# Mutating a minibinder against an Mce-associated membrane protein

The target is an Mce-associated membrane protein from Actinokineospora alba.

Target sequence: MQAVAAVALILASWFAIEDIRLRENANAGNRALVDSASTGEVTAQVSQAVRSVFSYDYNRLEQSRAVALQVLSGRAVEQYEQVMGRVAEQAATSKLVVSTSVRSIGLTDLRPDSARALLFIDAQSIRTTDNHRTSTSAGLFVTARRVDGRWKIIDLTPA

Starting binder: MPVFYLSKGDSEEEIKEKAKEFIREYPSEENVEFIKEFLKAFLKMRKDIENKEEIVEEIISILKEILES

Backbone model:
Amino acid sequence: MQAVAAVALILASWFAIEDIRLRENANAGNRALVDSASTGEVTAQVSQAVRSVFSYDYNRLEQSRAVALQVLSGRAVEQYEQVMGRVAEQAATSKLVVSTSVRSIGLTDLRPDSARALLFIDAQSIRTTDNHRTSTSAGLFVTARRVDGRWKIIDLTPA
Amino acid sequence: MPVFYLSKGDSEEEIKEKAKEFIREYPSEENVEFIKEFLKAFLKMRKDIENKEEIVEEIISILKEILES
């Protein structure tokens, strides 16, 4: 019936089951001055993580999931698995490939081991049976934490 | 990919100048909207700054003028 906005459905599913209680304002405090090299590392790793979480290939869903799980931690892991449990059947049935890019990223807070960022993303879905394309855009606030030298997403909320 | 960043201690004038530089380098209405949402979130944490909504609207007005010039 409607293959409408499959990308929008996936994004809405993610945010509809999100638990928003989190916030731990770790304040200010002893933030060391952030140099440009640290900013570059965080923005690159957070952007790559978001692309991994919001991209997948119906023909390789377990591989897509494995990649996403490498860049998630904490509550974000459980929410990802619930979302993927809900959307995997539809992605396989409609034979979707979704590719997401980051249009812009900005750090609203950066500390040695945690960061908050705003991202605008574009996701493009291709139904491979007939090459029908749809696209959508979204704004995301991301909370990330550095774990063993790598930045991982611990929370995502709509902007 | 455009990247935007502010330091926690940036003054209002520094914030305005960094936003202008970003839009001069990446001119688009989408990037003006990005800065708007960024500033709303960033300024929530700056208790030392008053009149946050007025500051955001002033900066956005300036950015729109840059975009249109």

All structures and binding changes here are computed predictions, not laboratory measurements.

## 1. N31Q and F34Y

Both positions lie in the binder's second helix. N31 hydrogen-bonds to target S104, while F34 rests on target S104, I105, G106, L118, L119 and F120. The modelled interface deteriorates sharply, and the mutant cannot be placed reliably. A hydroxyl may suit this largely nonpolar patch poorly, but the longer amide at position 31 could also be responsible.

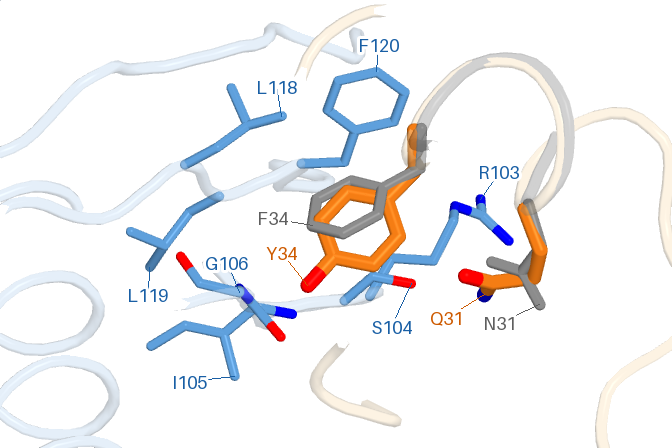
F34Y and N31Q, overlaid on the earlier pose near target S104, L118 and F120, with old side chains gray, new ones orange and target residues blue. Only one of the repeated predictions is pictured each time, with dashes for its possible hydrogen bonds; the description keeps to bonds found in a majority of the models.

## 2. F4Y and Y5F

Binder F4 pairs its strand backbone with target I105 and L107, and Y5, in the following loop, lies against target V34, T39 and L107. This mutant is a far poorer predicted binder. No credible pose emerges to show whether adding one hydroxyl or removing the other does the damage.

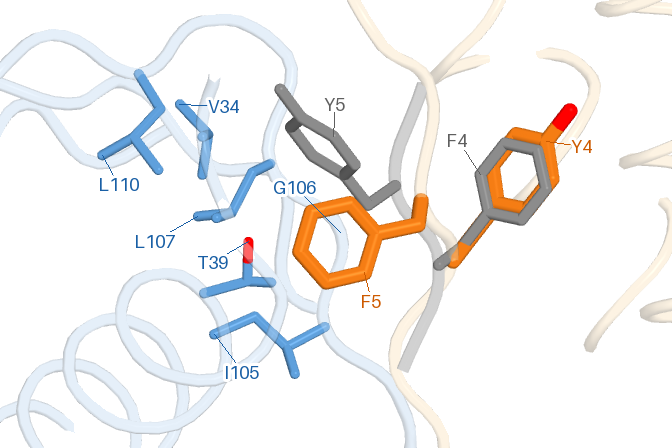
F4Y and Y5F, overlaid on the earlier pose near target V34, T39, I105 and L107.

## 3. F4L and F34Q

These mutations remove aromatic rings from the binder's pairing strand and from the helix position covering target S104–G106 and L118–F120. Together they are predicted to be strongly deleterious, leaving the binding mode uncertain. Polar glutamine is probably a poor cover for that patch, though F4L may contribute.

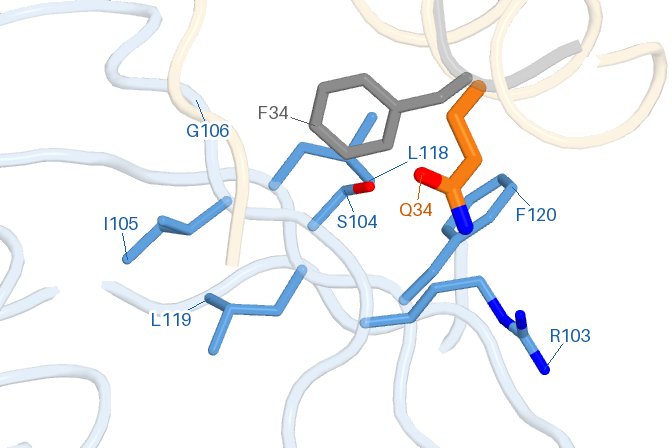
F34Q, overlaid on the earlier pose near target S104–G106 and L118–F120.

## 4. L6F and F38Y

Binder loop residue L6 only grazes target L107, while F38, in the second helix, lies across target G106, L107 and T108. The modelled interface deteriorates greatly. Y38 keeps those contacts and adds a hydrogen bond to the L107 backbone, but F6 finds no lasting partner. Binder M45 gains contact with target T108, and binder E30 loses its salt bridge to target R103. This mutant alone cannot separate the two mutations.

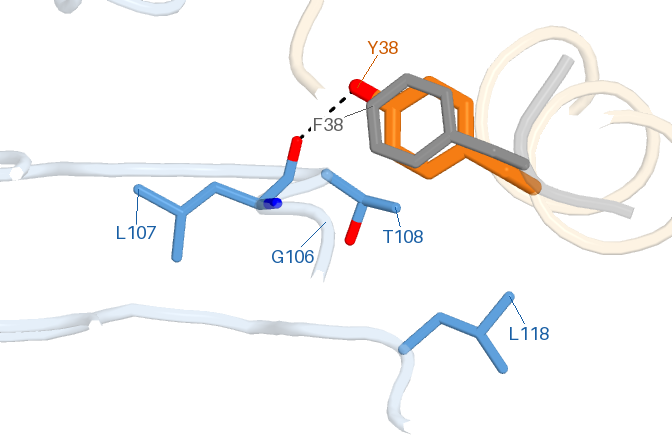
F38Y beside target G106, L107, T108 and L118.

## 5. E30P

E30, in the binder's second helix, sits against target R103 and forms a salt bridge with it. Proline is predicted to be deleterious. It still touches R103 but cannot pair with its charge, which is the likely cost. Elsewhere, binder E37 gains contact with target F120, and binder F42 leaves target T108.

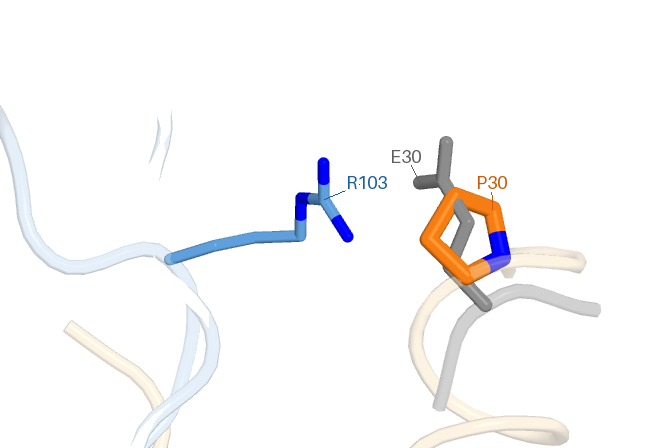
E30P beside target R103.

## 6. V3L

V3, on the binder's strand, nestles against target T43 and I105. The leucine mutant is a much poorer predicted binder. L3 keeps I105 but loses T43. Valine's compact, β-branched side chain favors strands and may fit better between the target's helix and strand.

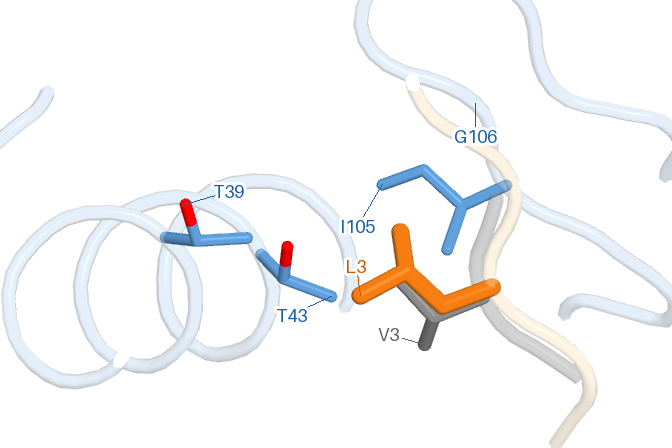
V3L among target T39, T43, I105 and G106.

## 7. N31P and F34Y

The binder's hydrogen bond from N31 to target S104 and its F34 contact with the surrounding strands are altered together. The modelled interface deteriorates severely. The binder shifts: P31 has no stable contact, and Y34 lies on target R103, S104 and F120, hydrogen-bonding to the F120 backbone. Binder M1 leaves target S47 and I105, and binder P2 loses its backbone bond to I105. The new hydrogen bond apparently cannot offset this disruption, which either mutation could cause.

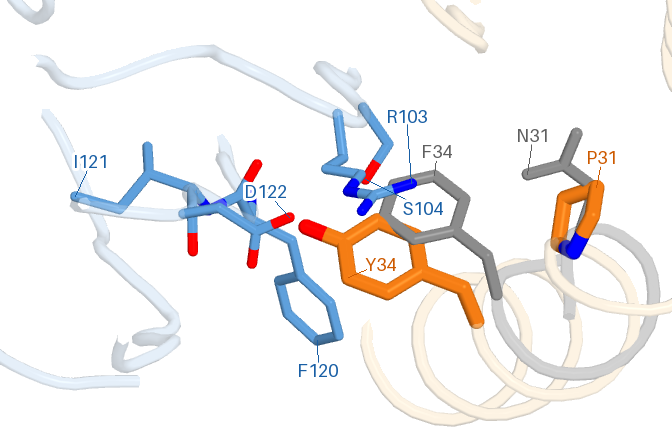
F34Y and N31P near target R103, S104 and F120, with the earlier binder overlaid on the new pose.

## 8. F38Y

Binder F38, which covers target G106, L107 and T108, is now mutated alone. The modelled interface improves, and this mutant becomes the running best. Y38 retains the packing and hydrogen-bonds to the L107 backbone, so its hydroxyl probably satisfies an exposed polar group on the target strand. Binder E37 also gains contact with target F120, while binder V3 and F42 loosen from target T43 and T108, respectively. The result casts suspicion on L6F in mutant 4.

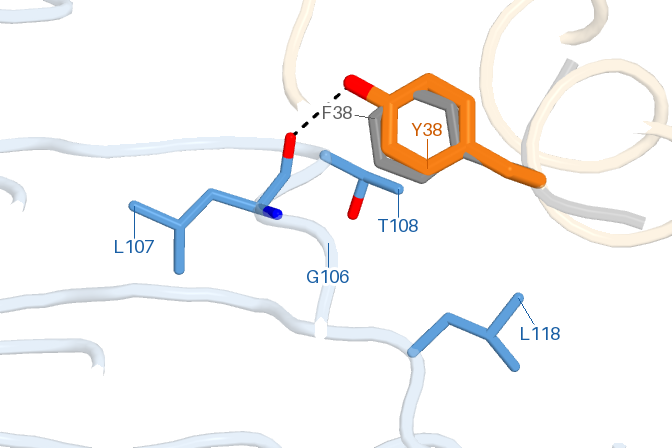
F38Y beside target G106–T108 and L118.

## 9. S7M

S7 sits in the binder loop after the strand and has no consistent target contact. Methionine is predicted to be highly deleterious. It makes no consistent contact either, so the contacts leave the loss unexplained. The loop itself may need a small or polar residue here.

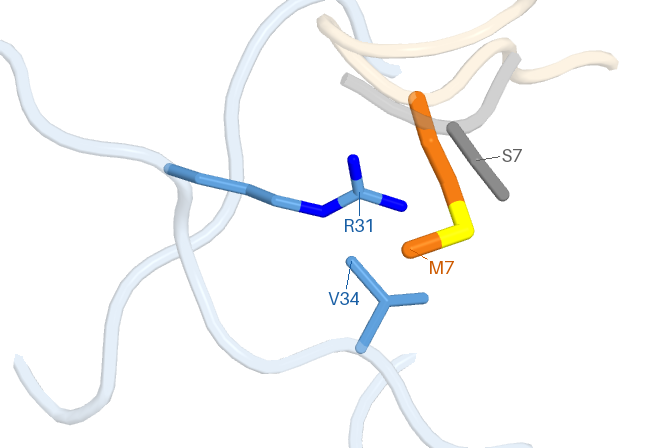
S7M with target R31 and V34.

## 10. P2K and F42Y

Binder P2 makes a backbone hydrogen bond with target I105, and F42, in the second helix, just brushes target T108. The mutant is a better predicted binder, and both mutations join F38Y in the running best.

K2 now pairs with the backbones of both R103 and I105, plausibly because lysine has the amide hydrogen that proline lacks. Y42 remains marginal at T108, although neither mutation is tested alone. Binder V3 trades target I105 for T43, and binder M45 gains packing on target D109. The hydrogen bonds from binder F4 to target L107 and from binder N31 to target S104 disappear.

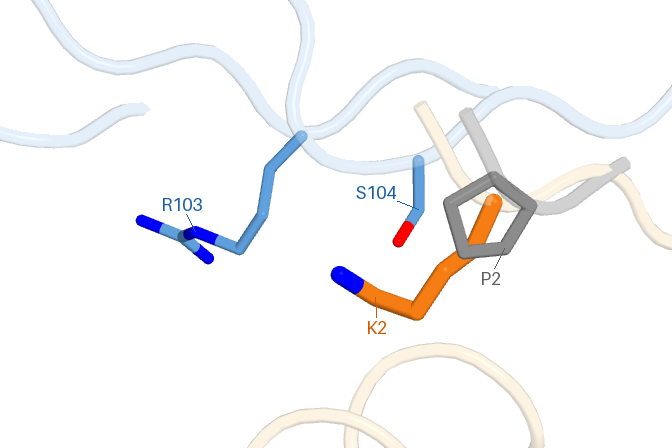
P2K beside target R103 and S104.

## 11. L6F

In the running best, binder loop residue L6 has no persistent contact with the target. With phenylalanine, the modelled interface deteriorates markedly. F6 only skims target A32 and L33. Binder F4 regains its bond to target L107 and binder Y5 reaches L33, but binder V3 loses target T43 and binder F34 loses target L119. The bulkier ring may unsettle the binder's own packing, which would also fit mutant 4.

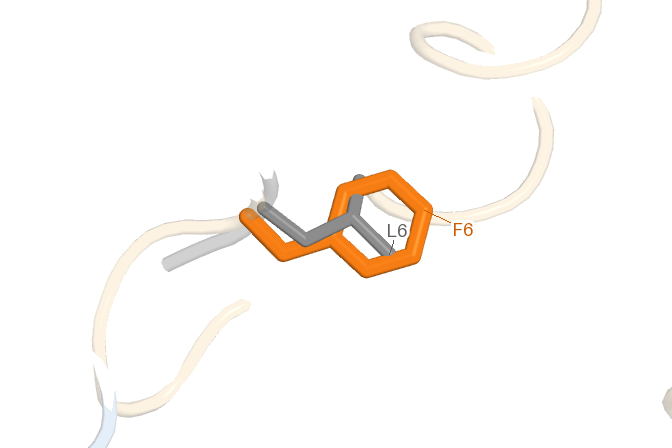
L6F, with no target residue close enough to be drawn.

## 12. K8L and E33Q

Binder loop residue K8 leans on target N30, and E33, in the second helix, on target F120. The pair is predicted to be deleterious. L8 instead touches target R31 and L33, while Q33 is left at the fringe of F120. That weakened contact may matter, but so may the leucine.

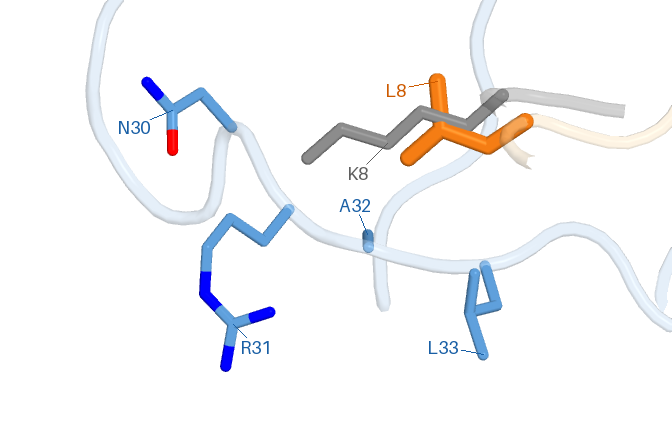
K8L near target N30, R31, A32 and L33.

## 13. F34N

Binder F34, spanning target S104–G106 and L118–F120, is mutated by itself. The result is a far poorer predicted binder with no dependable pose. Small, polar asparagine presumably cannot replace the ring's broad nonpolar surface. Together with the tyrosine and glutamine mutants, this suggests that the patch favors a large side chain without a polar tip.

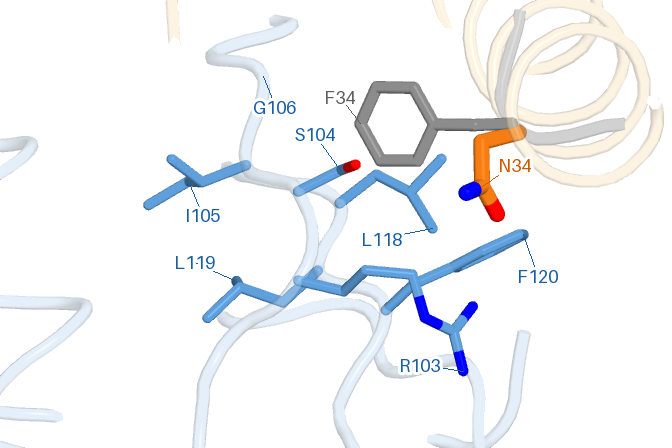
F34N, overlaid on the earlier pose near target S104–G106 and L118–F120.

## 14. K8I

Binder K8, in contact with target N30, becomes isoleucine. The modelled interface deteriorates steeply. I8 settles against target R31, and the binder changes position. A branched aliphatic side chain may be awkward in this loop, as the leucine mutant also hints, but the contacts offer no clear cause.

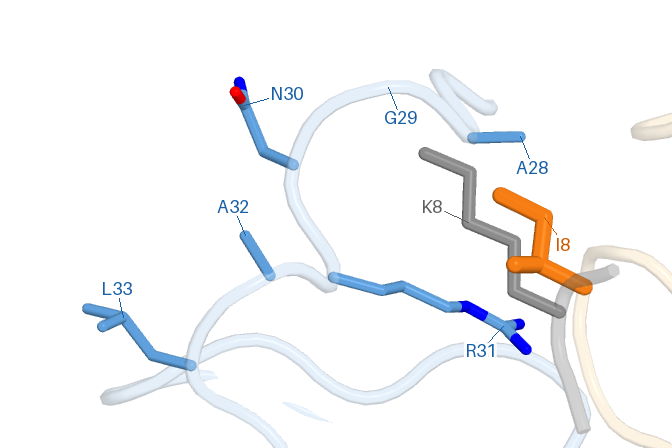
K8I beside target A28–L33.

## 15. K8P and M45E

Binder K8 touches target N30, and M45, late in the second helix, rests on target D109. The combination is predicted to be neutral, so the running best stands. P8 makes no regular contact, and the E45 backbone hydrogen-bonds to target R31. Neither original contact seems essential, unless opposing effects cancel.

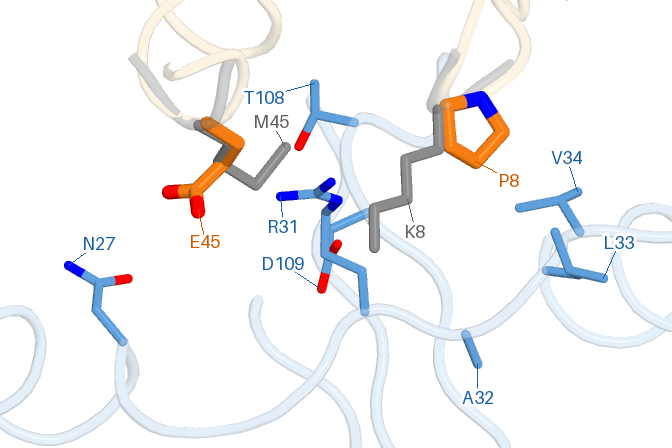
K8P and M45E with target R31–V34, T108 and D109.

## 16. K8A

Binder K8, the neighbor of target N30, is trimmed to alanine. The modelled interface is essentially unchanged, and the mutation is not kept. A8 sits against target A32 and L33. Lysine's charge and length thus appear dispensable, so the loss with isoleucine probably stems from the side chain introduced.

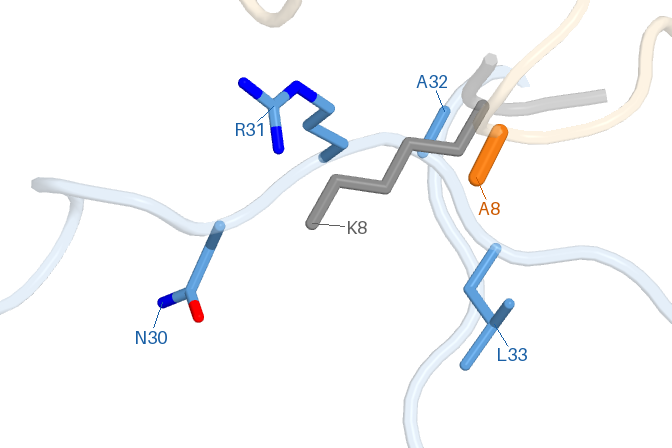
K8A near target N30–L33.

## 17. K8Y and M45Q

The binder side chains touching target N30 and D109 are again replaced together. This mutant is about as good a predicted binder as the running best and does not displace it. The pose moves, with Y8 glancing off target A32 and Q45 hydrogen-bonding to the target T108 backbone. Bulk alone therefore seems not to be the problem at position 8.

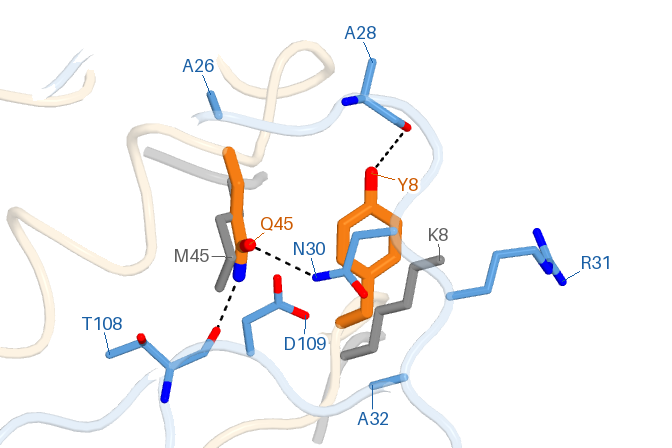
K8Y and M45Q with target N30–A32, T108 and D109.

## 18. E30D and E37L

In the binder's second helix, E30 forms a salt bridge with target R103, and E37 lightly contacts target L118, F120 and F141. The pair is predicted to be beneficial and enters the running best. D30 preserves the salt bridge while fitting against R103 and F120, and L37 also packs against F120. Binder M45 loses target D109. A shorter acid and a nonpolar neighbor for the F120 ring could both help, but their shares are unknown.

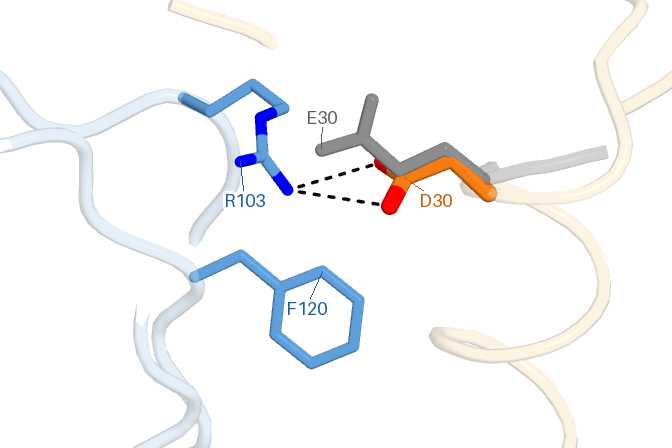
E30D beside target R103 and F120.

## What this target wants from a binder

The overall best design carries P2K, E30D, E37L, F38Y and F42Y. It is a far better predicted binder than the start, with a confidently modelled interface.

Final binder: MKVFYLSKGDSEEEIKEKAKEFIREYPSEDNVEFIKLYLKAYLKMRKDIENKEEIVEEIISILKEILES

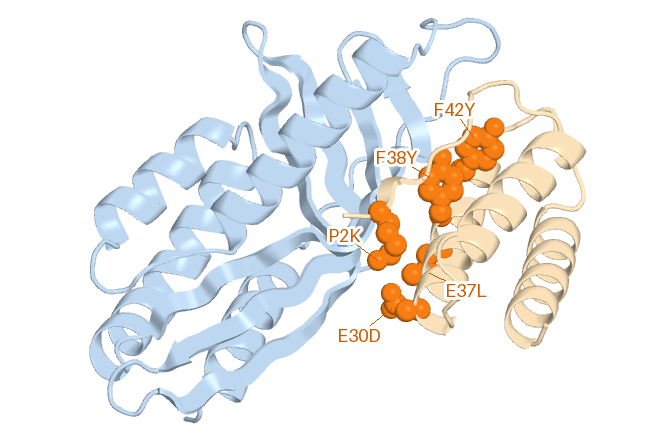
The final complex, with the target pale blue, the binder pale orange and side chains that differ from the start as orange spheres.

The predictions favor a short binder strand whose residues 2 and 4 pair with the backbone of target R103 and I105, apparently helped by a free backbone amide at position 2. Around it, binder M1 covers target S47, V102 and I105, binder V3 meets target T43, and binder Y5 lies on target T39 and L107. Valine is preferred to leucine at position 3.

On the binder's second helix, they favor an acid at position 30 for target R103, phenylalanine at 34 for the patch around target G106, L118 and F120, and tyrosine at 38 to pack and reach the target L107 backbone. Leucine at 37, favored together with D30, adds nonpolar contact with target F120, and binder A41 sits against target T108 and F141.

The predictions disfavor polar replacements for binder F34, proline at 30 and the paired F4Y and Y5F mutations. They also disfavor L6F, S7M and K8I in the binder's loop, even though those positions touch the target little. Positions 8 and 45 tolerate several substitutions, but none brings a predicted gain.